The surface this nanobody covered was a stretch of helices and an adjoining loop, where charged side chains lay among histidines and phenylalanines. It belonged to a DUF2218 domain-containing protein from Sphingomonas. Every structure and binding effect here was computed, and none was measured.

The target: MTNQCEGRVATASASRYLQQLCKHWSRRFAVEFDAATGRVPFDNGAVLELTAHDDSLALVLSVPTDGNDDRMRGVVEEHLNRFAFREAPLPFEWQEWKVNGHD

The starting nanobody: EVQLVESGGGLVQPGGSLRLSCTASGMIFRIPSMGWYRQAPGNQRELAATILSDGDTFYADSVKGRFTISRDKNTVYLQMNSLKPEDTAVYYCHLMIRNRGGPAENYWGQGTQVTVSS

Modelled complex:
């Protein structure tokens, strides 16, 4: 069982940030990505999915129901803000957490 | 508000070492990301090294293997070894912190000069 949160960041540099982040995490996780999409499976069962559009970066974060929701969202924001330091802090817009993948 | 106090810059010969430190104080309610960016005359400010709240680290390719970032509580250290003239720059301490429910906030130090020359 996981909680899922959708997010979006207005930026003209979505593909660049996606690729930088995915390349960074490829050193630790079985990341799959190209210039438009990425998937990062973390070692705690959380998964981040990214989609780059011309004017935004779309995010879907799935986290096991173990109390790490806010922490994992913070990890994602912190890493993206590192690559986007010239325009940081990025204007993240997250929707409500939803229960996913069971019942 | 957050204050950053930097120290450790100076003049050193090529091949030498320096250790920078930066202590953060003020309203810090979570583990921040902290690090060092540098700016040489005529260049844009660029990453040297940063350590994130989860302990993940980033280094510029030009300093990998020579610089080591570390943190003890709200103090971040940059150990700079095998210094080269191209490392000459103003080094700025940087802190980013996200309050719960709010946007991330950036804080910058005043900068400390590192000069590597014979």

Numbering runs sequentially along each chain, without an antibody scheme. Mutations were always in the binder, and each variant was compared with its parent, the best design up to that point.

We began in CDR2, with glutamine in place of Phe58, whose ring lay against the target's His24, His79, Arg82 and Phe83. Per the model, binding moved sharply downward. No reliable complex emerged, and a flexible amide was probably a poor substitute for a ring among those largely aromatic neighbors.

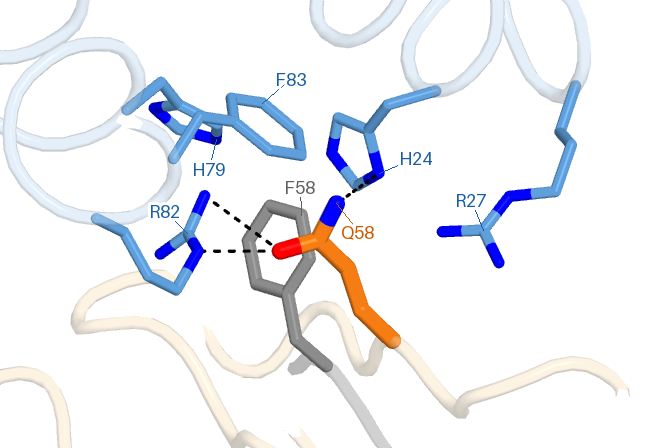
Glutamine in place of Phe58, with the old side chain gray, the new one orange, and target His24, Arg27, His79, Arg82 and Phe83 blue. In every panel, a dashed line is a polar contact in that particular model; the description keeps to bonds found in a majority of the models.

Next came leucine in place of Pro32, methionine in place of Phe58, tryptophan in place of Met96 and arginine in place of Pro103. Neither proline had a steady contact, while Met96 rested on target Asn81. The predicted hold was far looser, and with no dependable pose, the blame could not be divided.

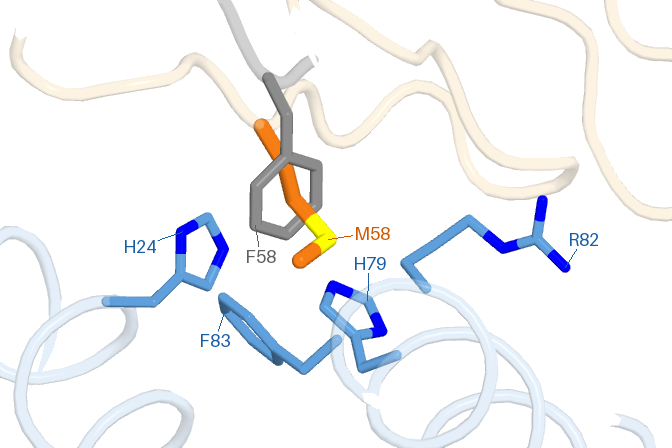
Methionine in place of Phe58, beside target His24, His79, Arg82 and Phe83.

Another variant had threonine in place of Leu52, arginine in place of Ser53, asparagine in place of Asp56 and tryptophan in place of Phe58. Leu52 and Ser53 had met target Glu78, while Asp56 had hydrogen-bonded to target His24 and His79 and paired with its Arg28. The computed takeaway was that binding deteriorated badly. The pose was uncertain, though losing an acid opposite an arginine may have contributed.

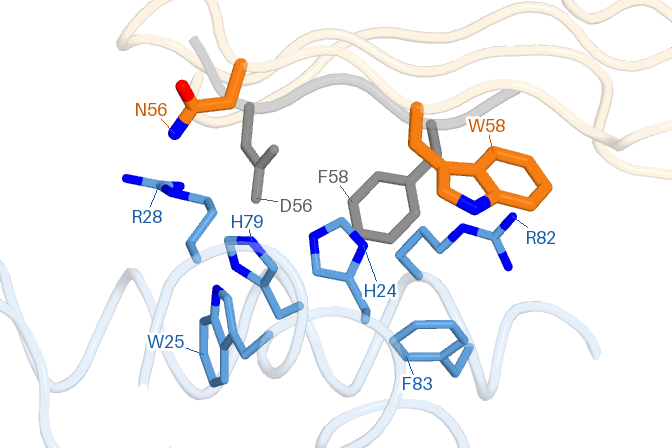
Tryptophan in place of Phe58 and asparagine in place of Asp56, overlaid on the parent's pose near target His24, Arg28, His79 and Phe83.

Valine in place of Ser53 changed a residue that hydrogen-bonded to target Glu78 through both backbone and side chain. Incorporating it greatly reduced predicted affinity. The model found no convincing arrangement, plausibly because valine was bulkier and had no hydroxyl to offer the carboxylate.

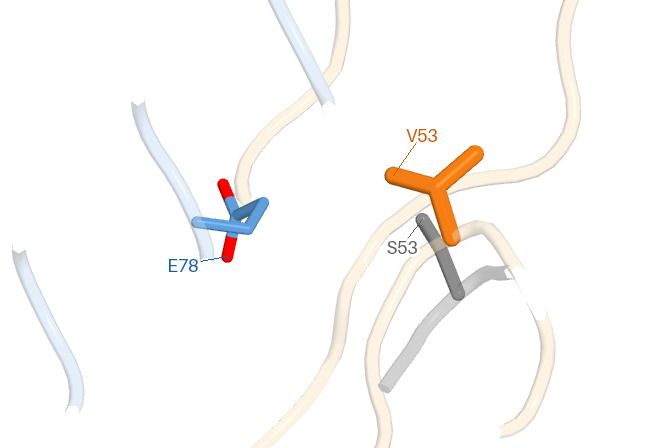
Valine in place of Ser53, beside target Glu78.

In CDR1, serine went in place of Phe29, which had no lasting contact with the target. Modelled binding moved neither up nor down to speak of. Contacts shifted elsewhere, but the serine made none, suggesting that this ring was dispensable for binding.

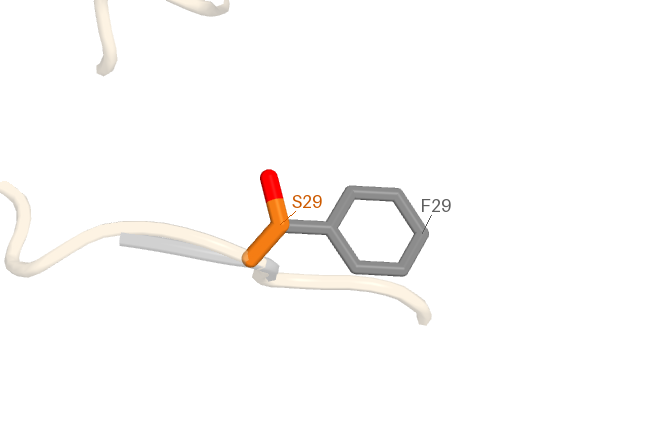
Serine in place of Phe29, with the parent overlaid on the new pose and no target residue near enough to draw.

Then we had glutamate in place of Thr50, serine in place of Thr57, glutamine in place of Phe58 and tryptophan in place of Asn106. The threonines had grazed target Arg82 and His24, respectively, and Asn106 had hydrogen-bonded to the backbone of target Ala88. These mutations left the computed hold much looser and the pose unresolved. Glutamine at 58 might have sufficed to cause that.

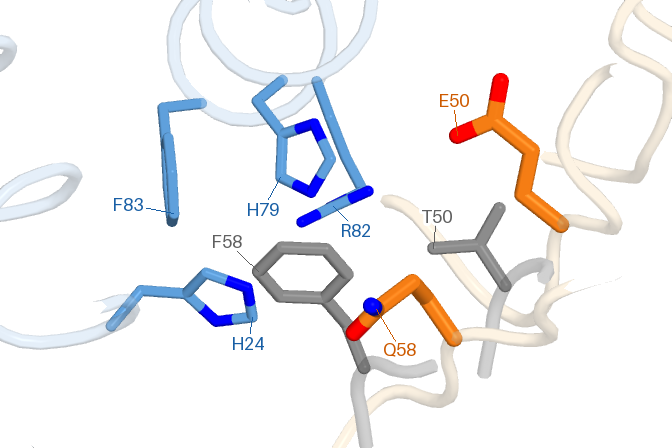
Glutamine in place of Phe58 and glutamate in place of Thr50, near target His24, His79, Arg82 and Phe83.

The following variant carried phenylalanine in place of Arg30, tyrosine in place of Ser33, glutamate in place of Phe58 and histidine in place of Arg100. Arg30 had formed a salt bridge with target Asp70, Ser33 had brushed target Glu78, and Arg100 had no regular partner. The takeaway was that predicted binding deteriorated. There was no trustworthy structure to inspect, but the missing ring at 58 was again a suspect.

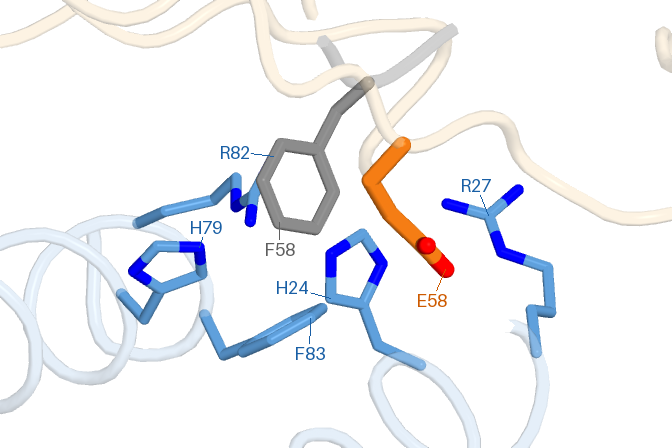
Glutamate in place of Phe58, among target His24, Arg27, His79, Arg82 and Phe83.

Histidine in place of Ser53 revisited the hydrogen bonds to target Glu78. Incorporating it cut expected affinity steeply, and the binder could not be placed with confidence. Histidine can form hydrogen bonds too, so size and geometry probably mattered here.

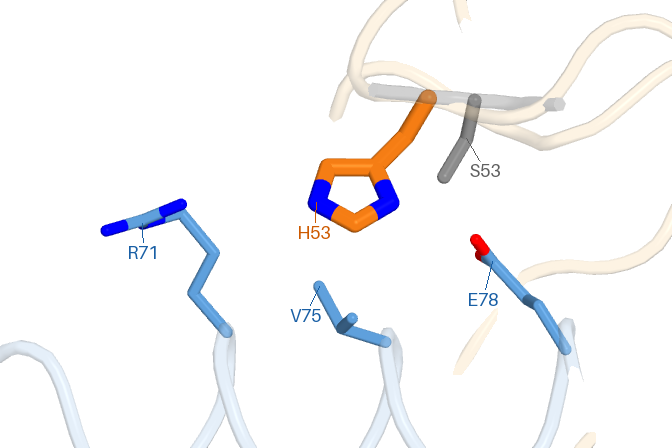
Histidine in place of Ser53, near target Arg71, Val75 and Glu78.

Next were histidine in place of Arg30, glutamine in place of Phe58, tyrosine in place of Arg98 and isoleucine in place of Asn106. Both arginines had paired with target Asp70, and Arg98 also with target Glu77. Per the model, binding moved far downward, with no settled pose. Once more, the glutamine alone could have explained it.

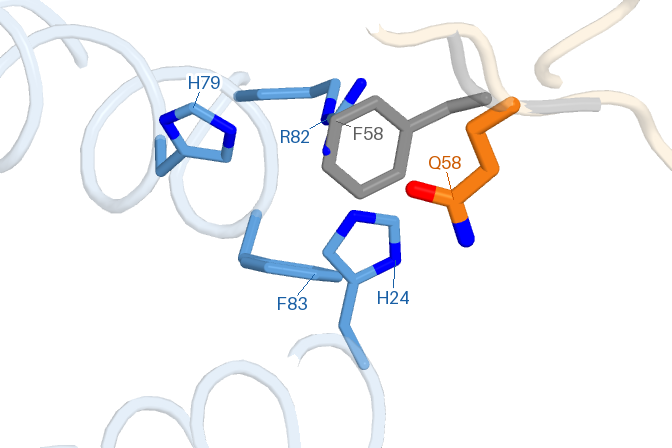
Glutamine in place of Phe58, facing target His24, His79, Arg82 and Phe83.

Tyrosine in place of Arg98 then came alone, changing a CDR3 residue that bridged those two acids but also sat near target Arg73. It left the predicted hold about as it was. The tyrosine found no steady partner, and binder Arg30 lost its salt bridge too. Either those bridges were worth little, or new packing elsewhere compensated.

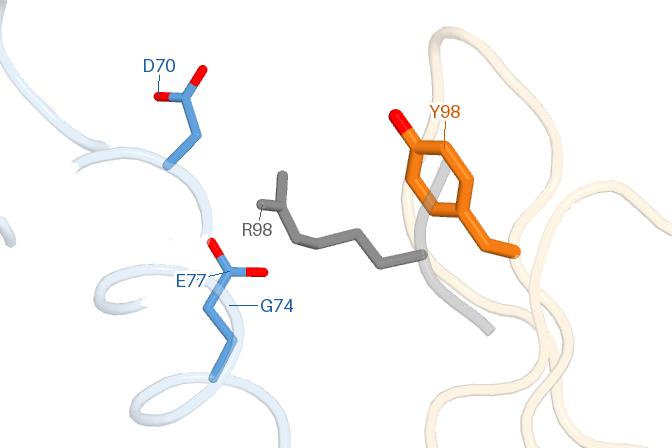
Tyrosine in place of Arg98, near target Asp70, Gly74 and Glu77.

Methionine went in place of Leu52, which had rested against target Glu78 and His79. The model's verdict was that binding deteriorated severely. No reliable pose explained why, although an unbranched, flexible chain may have filled that space poorly.

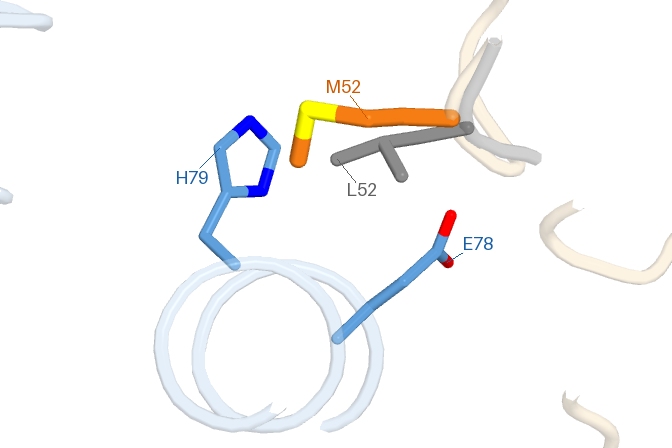
Methionine in place of Leu52, overlaid on the parent's pose beside target Glu78 and His79.

Histidine in place of Phe58 offered a different ring to target His24, His79, Arg82 and Phe83. Incorporating it reduced computed affinity greatly and left the complex ill-defined. The site apparently preferred a nonpolar ring to a smaller, polar one.

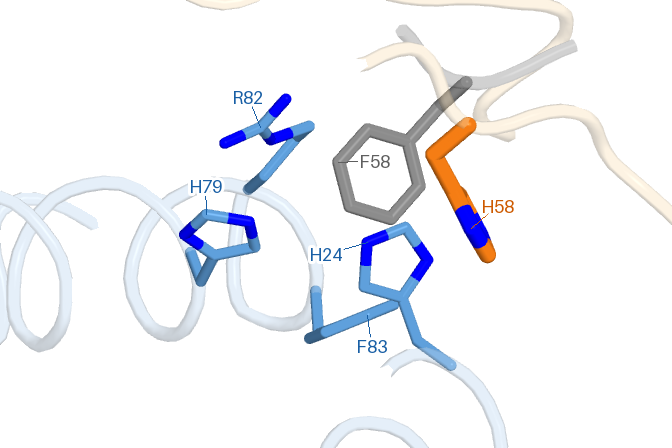
Histidine in place of Phe58, among target His24, His79, Arg82 and Phe83.

In CDR3, tyrosine went in place of Ala104, which had only skimmed target Asn81 and Pro89. Predicted binding moved upward, and this variant became the parent. The tyrosine lay against target Glu77 and Pro89 and hydrogen-bonded to Glu77. Its longer reach seemingly outweighed the loss of binder Arg30's salt bridge.

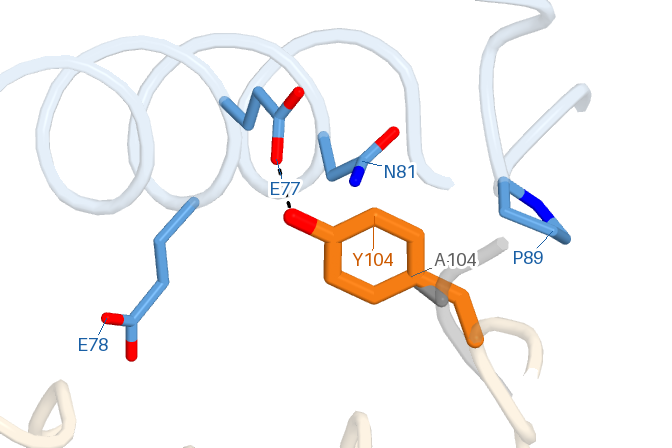
Tyrosine in place of Ala104, near target Glu77, Glu78, Asn81 and Pro89.

On that background came phenylalanine in place of Leu52, the residue lying on target Glu78 and His79. It left the modelled hold far tighter and was carried forward. The ring kept both contacts and reached target Arg82, which gained hydrogen bonds from binder Ser33 and Tyr37. Meanwhile, Phe58 let go of target His79 and Arg82, and Tyr104 lost its hydrogen bond. Given the methionine result, a broad, rigid face probably counted for more than hydrophobicity alone.

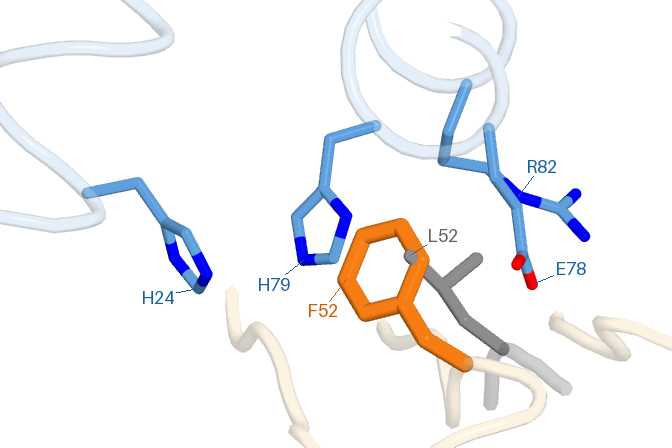
Phenylalanine in place of Leu52, near target His24, Glu78, His79 and Arg82.

Leucine then went in place of Pro32, which had no consistent target contact. The takeaway was that predicted binding deteriorated sharply. The leucine reached target Glu78, but neighboring Ser33 lost its packing there and its backbone hydrogen bond to target Arg82. In this setting, the mutation may have pulled CDR1 out of a useful shape.

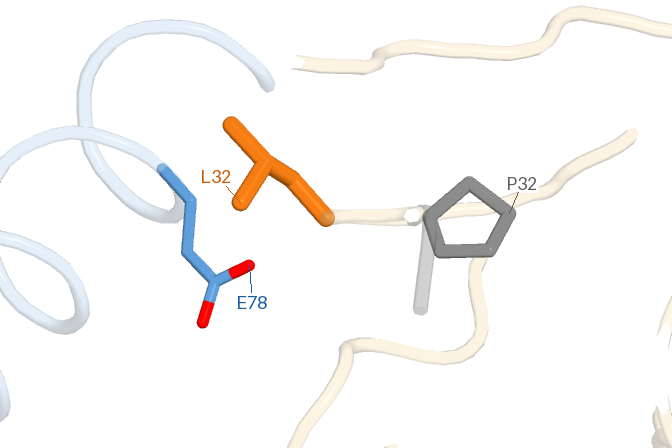
Leucine in place of Pro32, beside target Glu78.

Glutamate in place of Gly35 put an acid where the binder had scarcely reached target Arg82. Incorporating it did not appreciably alter predicted affinity, so the parent stayed. The glutamate formed no salt bridge, and Ser33 lost its hydrogen bonds to that arginine, perhaps offsetting gains elsewhere.

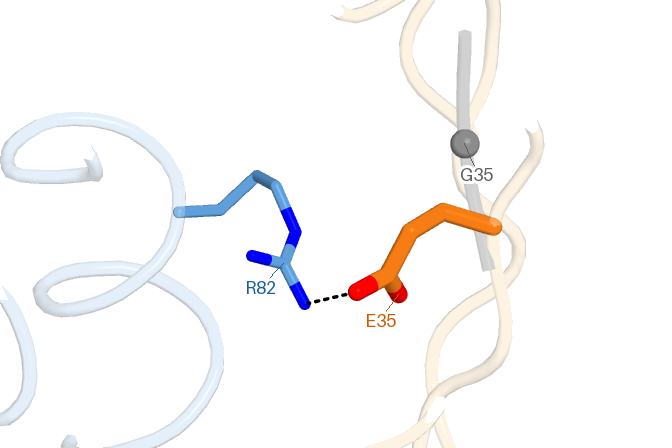
Glutamate in place of Gly35, beside target Arg82.

Another variant combined leucine in place of Pro32, threonine in place of Ser33, glutamate in place of Gly35 and tryptophan in place of Met96. Ser33 had engaged target Glu78 and Arg82, and Met96 had lain against both, as well as Asn81. Per the model, binding moved upward, and all four mutations were kept.

Leu32 now packed against target Glu78, Thr33 hydrogen-bonded to it, Glu35 formed a salt bridge with target Arg82, and Trp96 covered target Ala88 and Pro89. Alone, the leucine had hurt and the glutamate had been neutral. Perhaps the salt bridge relieved position 33 of holding the arginine, making the leucine acceptable, but no single mutation could claim the credit.

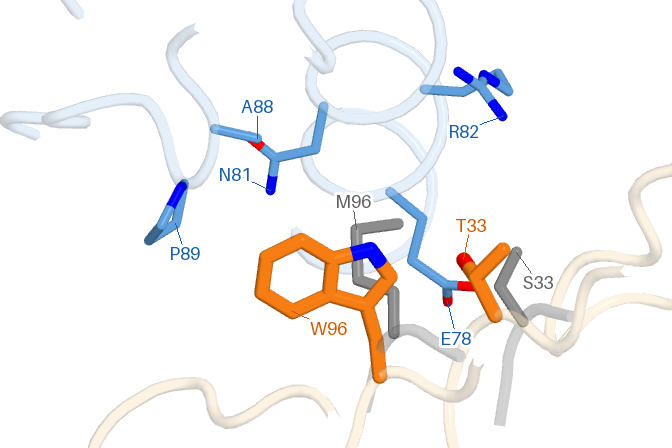
Tryptophan in place of Met96 and threonine in place of Ser33, near target Glu78, Asn81, Arg82, Ala88 and Pro89.

That variant was the best overall, with a confidently modelled interface and predicted binding far better than at the start.

Its sequence: EVQLVESGGGLVQPGGSLRLSCTASGMIFRILTMEWYRQAPGNQRELAATIFSDGDTFYADSVKGRFTISRDKNTVYLQMNSLKPEDTAVYYCHLWIRNRGGPYENYWGQGTQVTVSS

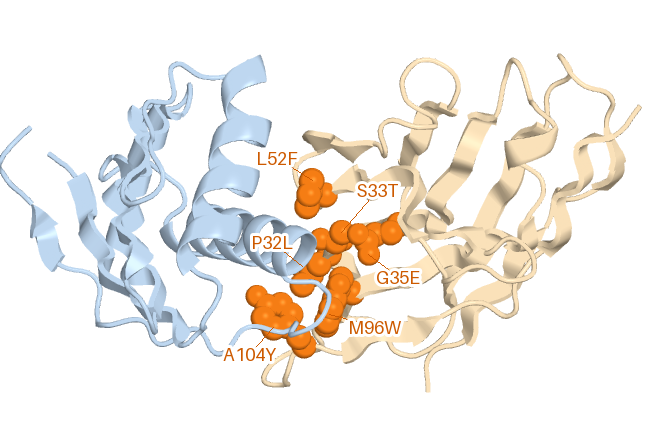
The whole final complex, with the target pale blue, the binder pale orange, and side chains that differ from the start as orange spheres.

So what did this target want? The predictions favored phenylalanine at binder positions 52 and 58, the first against target Glu78, His79 and Arg82, the second against target His24 and Phe83. They favored a small hydroxyl-bearing serine at 53 for target Glu78, and a tyrosine at 104 spanning target Glu77 and Pro89. They also favored Leu32, Thr33, Glu35 and Trp96 as a set. Binder Asp56 paired with target Arg27 and Arg28, and framework Tyr37 and Trp108 covered target Phe85, though none of those three was tested alone.

The things to avoid, by the same predictions, were polar replacements at 58, bulkier residues at 53, methionine at 52, and leucine at 32 without its companions. Salt bridges to target Asp70 appeared expendable, while aromatic packing and well-placed partners for target Glu78 and Arg82 seemed to carry the interface.